# Editing a minibinder against an Acinetobacter reductase

An arginine sits on a helix of 3-oxoacyl-[acyl-carrier-protein] reductase from Acinetobacter, with other arginines nearby and a serine- and threonine-bearing loop alongside. This patch is the site for our 94-residue minibinder. Nothing here is measured: every structure and every effect on binding is a computed prediction.

Target: MARKVLISAGGSGIGRCIAEAFLAHHDEVFVCDINAESLAQFQKAYPALHIYACDLSNHDEIKSMFSDAISKLGHIDVLVNNTGISGPTIAAEELSFADWSAVLNLNLNSTFAITQLAIPFLKQSEAGVIINMSSIAGRLGYPYRLAYATSKWGLIGFTKTLSMELGADNIRVNAILPGAVDGERVQRVLQARADVAQTSLDAVTQNALKNQSLKYFVNPKHIADLCIFLASESGCSISGQILPIDGDKQCLS

Starting binder: MTREEEVNRKAREIVAEVRRDPDASMLTLRLAISEILEHAVSNGLITERQKDMLLDELEDDIEAVGGDDAAAIEAVLREQAEILAEYGIDITRS

The arginine is the target's Arg185, and the loop runs from Ile85 to Ala91. The binder meets them mainly through its third helix, flanked by the second and fourth. Each variant is built on and compared with the best design so far, called the reference. Edits always name binder residues.

1. E57A, E79L and E82Q remove three acids. Glu57 forms a salt bridge with the target's Arg185, Glu79 forms one with Arg188, and Glu82 has no steady partner. The binder is predicted to lose much affinity, and no reliable pose emerges. Leaving the arginines without these partners is a plausible cause, though no single edit can be blamed.

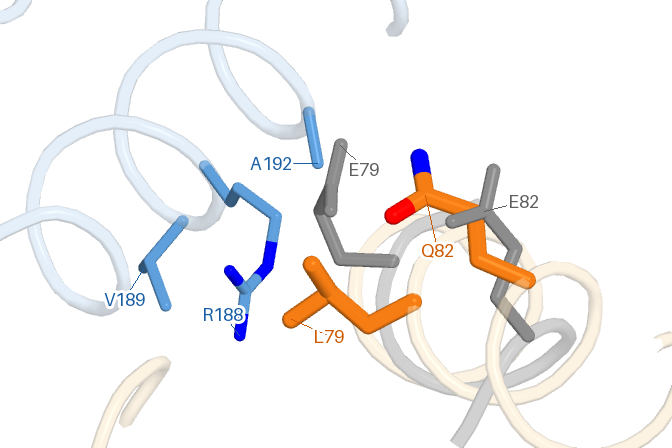
E79L and E82Q with target Arg188, Val189 and Ala192, showing old side chains in gray, new ones in orange and target residues in blue. Each close-up shows one of several predicted models, with close polar atoms joined by dashes; the description keeps to bonds found in a majority of the models.

2. E59Y replaces a glutamate that hydrogen-bonds to the target's Thr89 and pairs with Arg145. Predicted binding is about unchanged, so the reference stays. Tyrosine gives up the salt bridge but lies against Ser86, Thr89 and Arg145 and still hydrogen-bonds to Thr89, which may compensate.

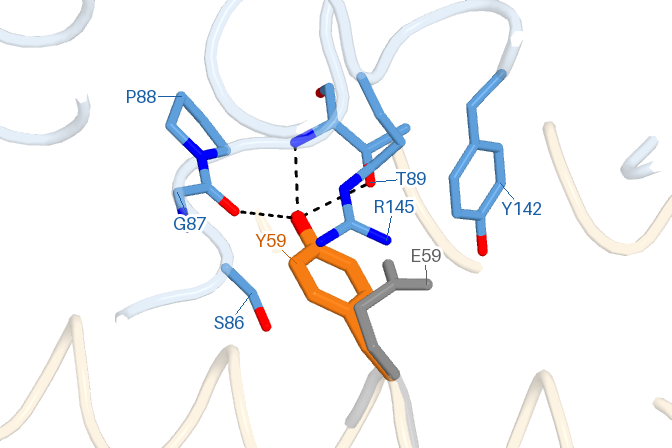
E59Y with target Ser86, Thr89 and Arg145.

3. L27V, R49K and E57W come together. On the target, Leu27 touches Tyr144, Arg49 reaches Ile34, Asp55 and Ser57, and Glu57 pairs with Arg185. The set is predicted to be neutral and is not kept. Valine still meets Tyr144, lysine preserves the Asp55 salt bridge, and tryptophan rests on Arg185. Similar contacts may be standing in for the old ones.

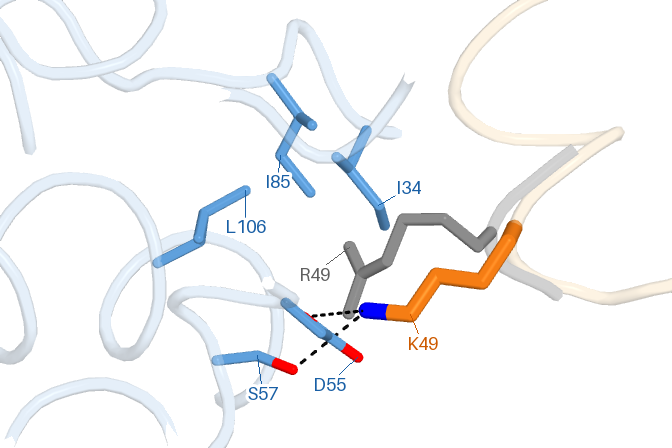
R49K with target Ile34, Asp55 and Ser57.

4. D60R reverses the charge of a third-helix residue with no steady target contact. The modelled binder is no more or less sticky, and the edit is dropped. The arginine finds no lasting partner either, which probably explains the indifference, although neighbouring Asp61 slips off the target's Val189.

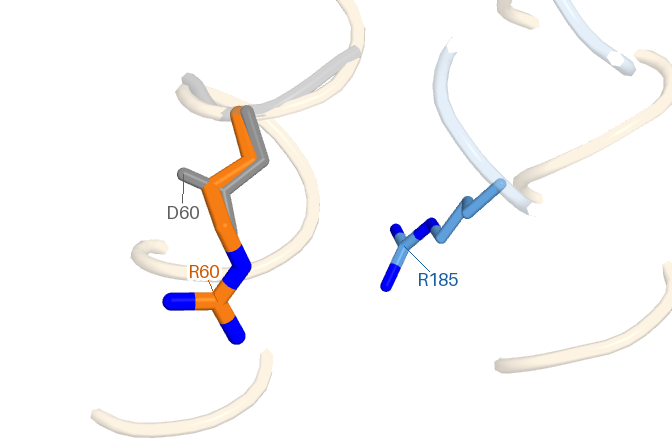
D60R with target Arg185.

5. L55Q, A71D and E79K alter a leucine on the target's Gly87 and Pro88, an alanine on Val196 and Ala197, and the acid paired with Arg188. Predicted binding falls far below the reference, with no dependable pose. Each edit has a possible cost: two put polar groups on nonpolar surfaces, and the third faces an arginine with a positive charge.

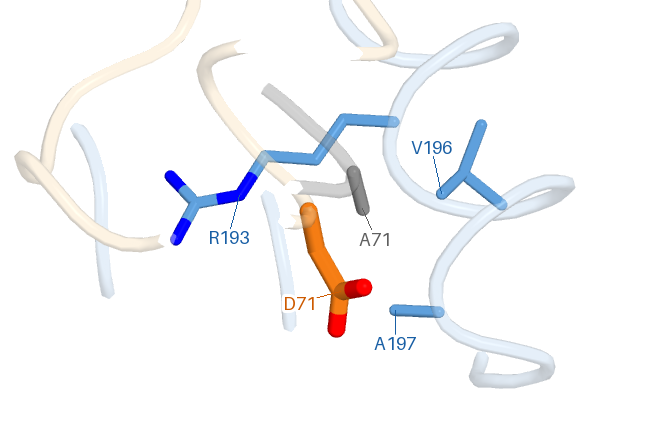
A71D with target Arg193, Val196 and Ala197.

6. L27Q makes the second-helix leucine on the target's Tyr144 polar. The binder is predicted to gain affinity, and this variant becomes the reference. Gln27 only grazes Thr89, so its own contacts do not explain the gain. Elsewhere, Glu79 adds a salt bridge to Arg185, while Glu38 and Lys51 leave the target's Asp99, ending a repulsion and an attraction respectively. A small shift in seating may be responsible.

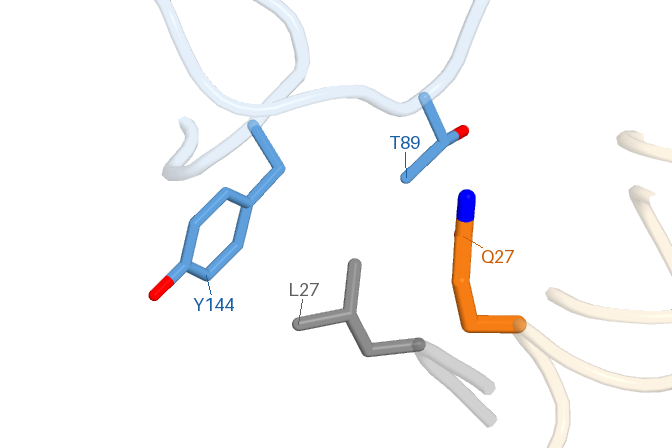
L27Q with target Thr89 and Tyr144.

7. E59H, V76L and E79Q change the glutamate bonded to the target's Thr89, a valine brushing Val189, and the glutamate now bridging Arg185 and Arg188. Predicted binding is reduced and the pose becomes uncertain, so the edits are discarded. Glutamine cannot form Glu79's salt bridges, but the other edits may contribute too.

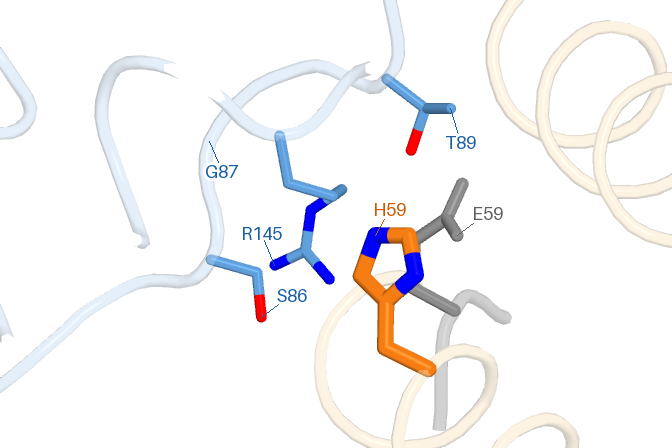
E59H with target Ser86, Thr89 and Arg145.

8. E59F, D60E and A71L enlarge three side chains. Glu59 bonds to the target's Thr89, Asp60 lightly touches Ser86 and Arg185, and Ala71 sits against Val196 and Ala197. The combination is predicted to be strongly detrimental and yields no trustworthy pose. Phenylalanine cannot supply the side-chain hydrogen bond, and leucine may crowd a spot that fits alanine.

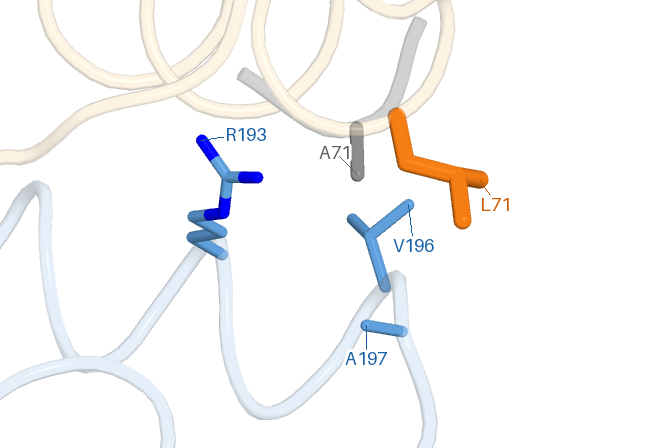
A71L with target Arg193, Val196 and Ala197.

9. D56E, E57K and D61N rework the third helix. Asp56 lies on the target's Ile85 and hydrogen-bonds to Ser86, while Glu57 and Asp61 both pair with Arg185. The binder is expected to be far less sticky, and it has no settled pose. Replacing Arg185's acidic partners with a positive and a neutral residue is a likely cause, though not an isolated one.

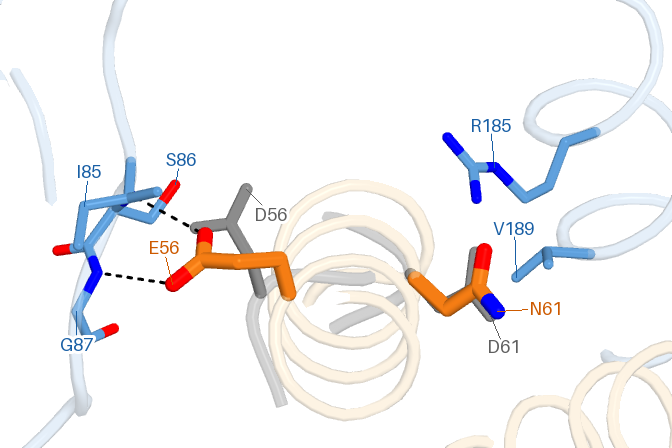
D56E and D61N with target Ile85, Ser86 and Arg185.

10. D56F, E59R, V65A and A72R span the interface. Asp56 and Glu59 bond to the target's Ser86 and Thr89, Val65 covers Val189 and Arg193, and Ala72 touches Arg193. In the prediction, this variant badly underperforms the reference and cannot be placed with confidence. Lost hydrogen bonds, thinner packing and new positive charge near target arginines could all matter.

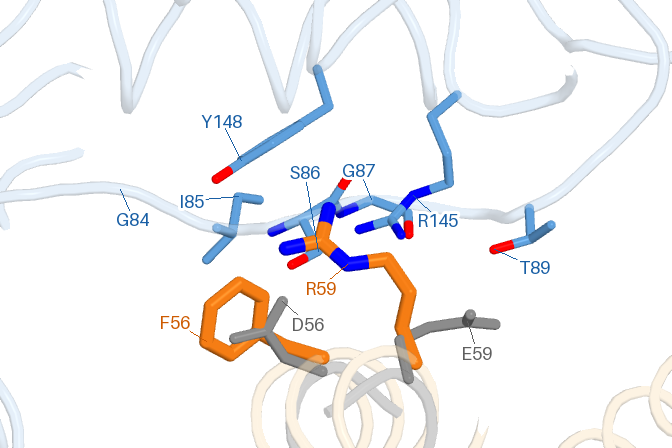
D56F and E59R laid onto the reference pose, with target Ser86, Thr89 and Arg145.

11. E59F alone replaces the glutamate bonded to the target's Thr89. The binder is predicted to lose affinity, and the reference stands. Phe59 merely skims Arg185, and Asp56 loses contacts with Ser86, even as Val65 gains packing on Val186 and Leu190. Tyrosine was tolerated here in the starting design, so the trouble is probably the missing hydrogen-bonding group rather than the ring.

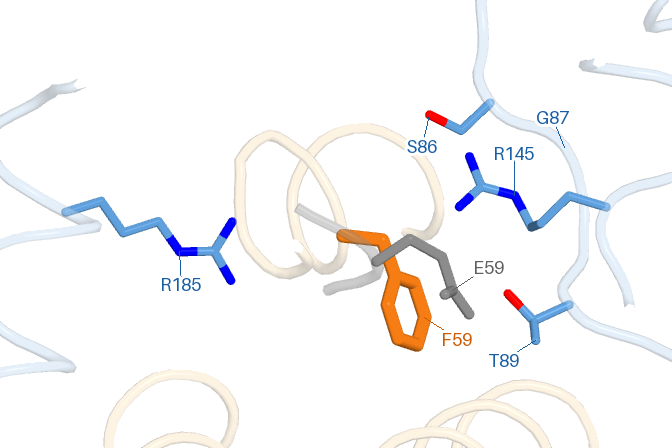
E59F with target Ser86, Thr89, Arg145 and Arg185.

12. D56E alone lengthens the acid on the target's Ile85 and Ser86 by one carbon. Predicted binding is reduced, and the variant is set aside. Glu56 keeps those contacts and also reaches the Gly87 backbone, so the local picture does not explain the loss. Farther off, Glu79 loses its salt bridge to Arg185, which may contribute.

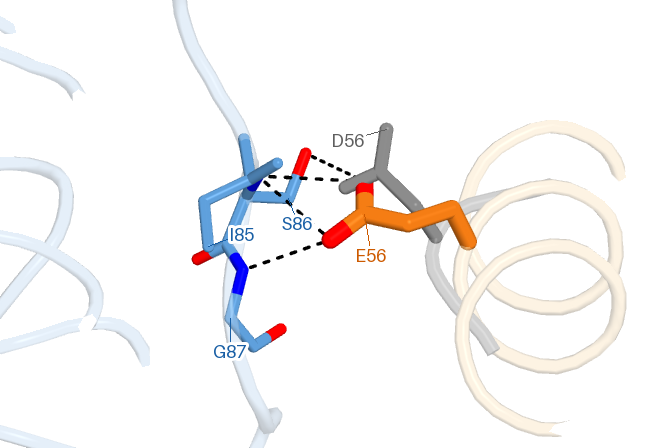
D56E with target Ile85, Ser86 and Gly87.

13. R30T, D56E and G67S change an arginine resting on the target's Thr89, the aspartate at Ser86, and a loop glycine just touching Arg193. The set is predicted to be strongly beneficial and becomes the reference. Thr30 fits against Pro88 and Thr89 and bonds to the Thr89 backbone. Gln27 now reaches Ile90 and the Ala91 backbone, Glu56 bonds to the Ser86 and Gly87 backbone, and Ser67 bonds to Arg193.

The shorter threonine may let the second helix settle onto the loop. Since D56E was unfavorable alone, the gain seems to need one or both of its companions. It comes despite Glu79 again losing Arg185, so that bridge looks dispensable.

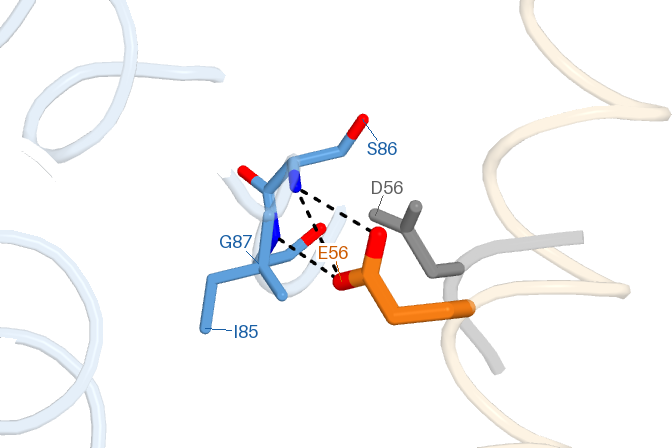
D56E with target Ile85, Ser86 and Gly87.

14. I33L, H39N, V41A and E63I alter three second-helix residues with no steady target contact, plus a glutamate at the fringe of the target's Ser86, Tyr142 and Arg145. The modelled binder is stickier, and all four edits are carried forward. Ile63 packs against Arg145, perhaps using the arginine's hydrocarbon stem. Asp60 gains a hydrogen bond to Ser86, and Asp61 a salt bridge to Arg188. The other three edited residues still make no steady contact, but could act through the binder's fold.

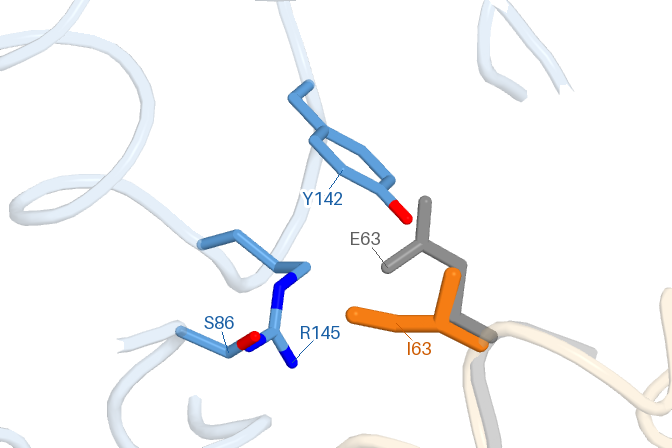
E63I with target Ser86, Tyr142 and Arg145.

15. M26A, Q27N, R49Y and E56G change a methionine grazing the target's Thr89, the glutamine on Ile90 and Ala91, the arginine on Ile34, and the glutamate on Ile85 to Gly87. Predicted binding is far weaker than the reference's, with no convincing pose. Asparagine may fall short of the loop, while glycine removes a bonding side chain and may loosen the helix.

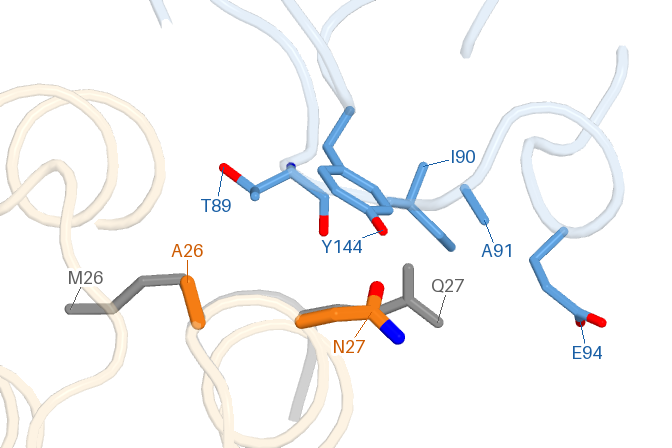
Q27N and M26A laid onto the reference pose, with target Thr89, Ile90 and Ala91.

The best design is variant 14, carrying L27Q, R30T, I33L, H39N, V41A, D56E, E63I and G67S. It is predicted to bind far better than the start, with a confidently modelled interface.

Final binder: MTREEEVNRKAREIVAEVRRDPDASMQTLTLALSEILENAASNGLITERQKDMLLEELEDDIIAVGSDDAAAIEAVLREQAEILAEYGIDITRS

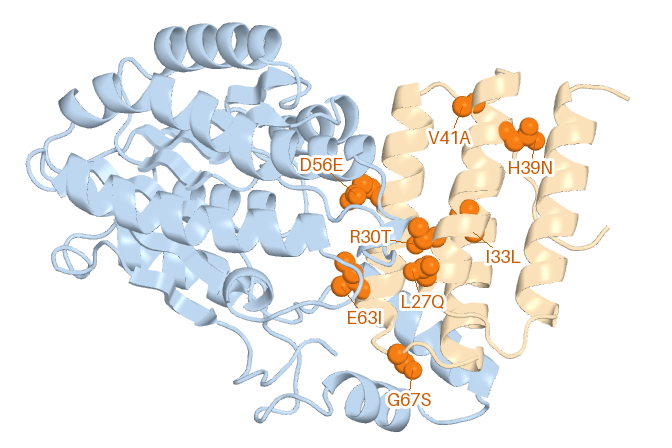
The final complex, with the target in pale blue, the binder in pale orange and side chains that differ from the start as orange spheres.

So what does this target want? Along its Ile85 to Ala91 loop, the predictions favor polar side chains that can hydrogen-bond, especially to backbone: the binder's Gln27, Thr30, Glu56 and Glu59. Position 59 tolerates tyrosine better than phenylalanine, and glutamate at 56 is favored only in combination with other edits.

Facing the target's Arg185 and Arg188, they favor acids, supplied by Glu57, Asp60, Asp61 and Glu79. Not all look essential, as variants with Trp57 or Arg60 hold level. Compact nonpolar residues complete the interface: Ile63 on the target's Arg145, and Ala64, Val65, Ala71 and Ala75 along its helix from Arg185 to Ala197.

The predictions argue against stripping several of those acids at once, replacing Glu79, or putting bulk or charge at Ala71. Those warnings come from combined edits, so the blame on any one position remains tentative.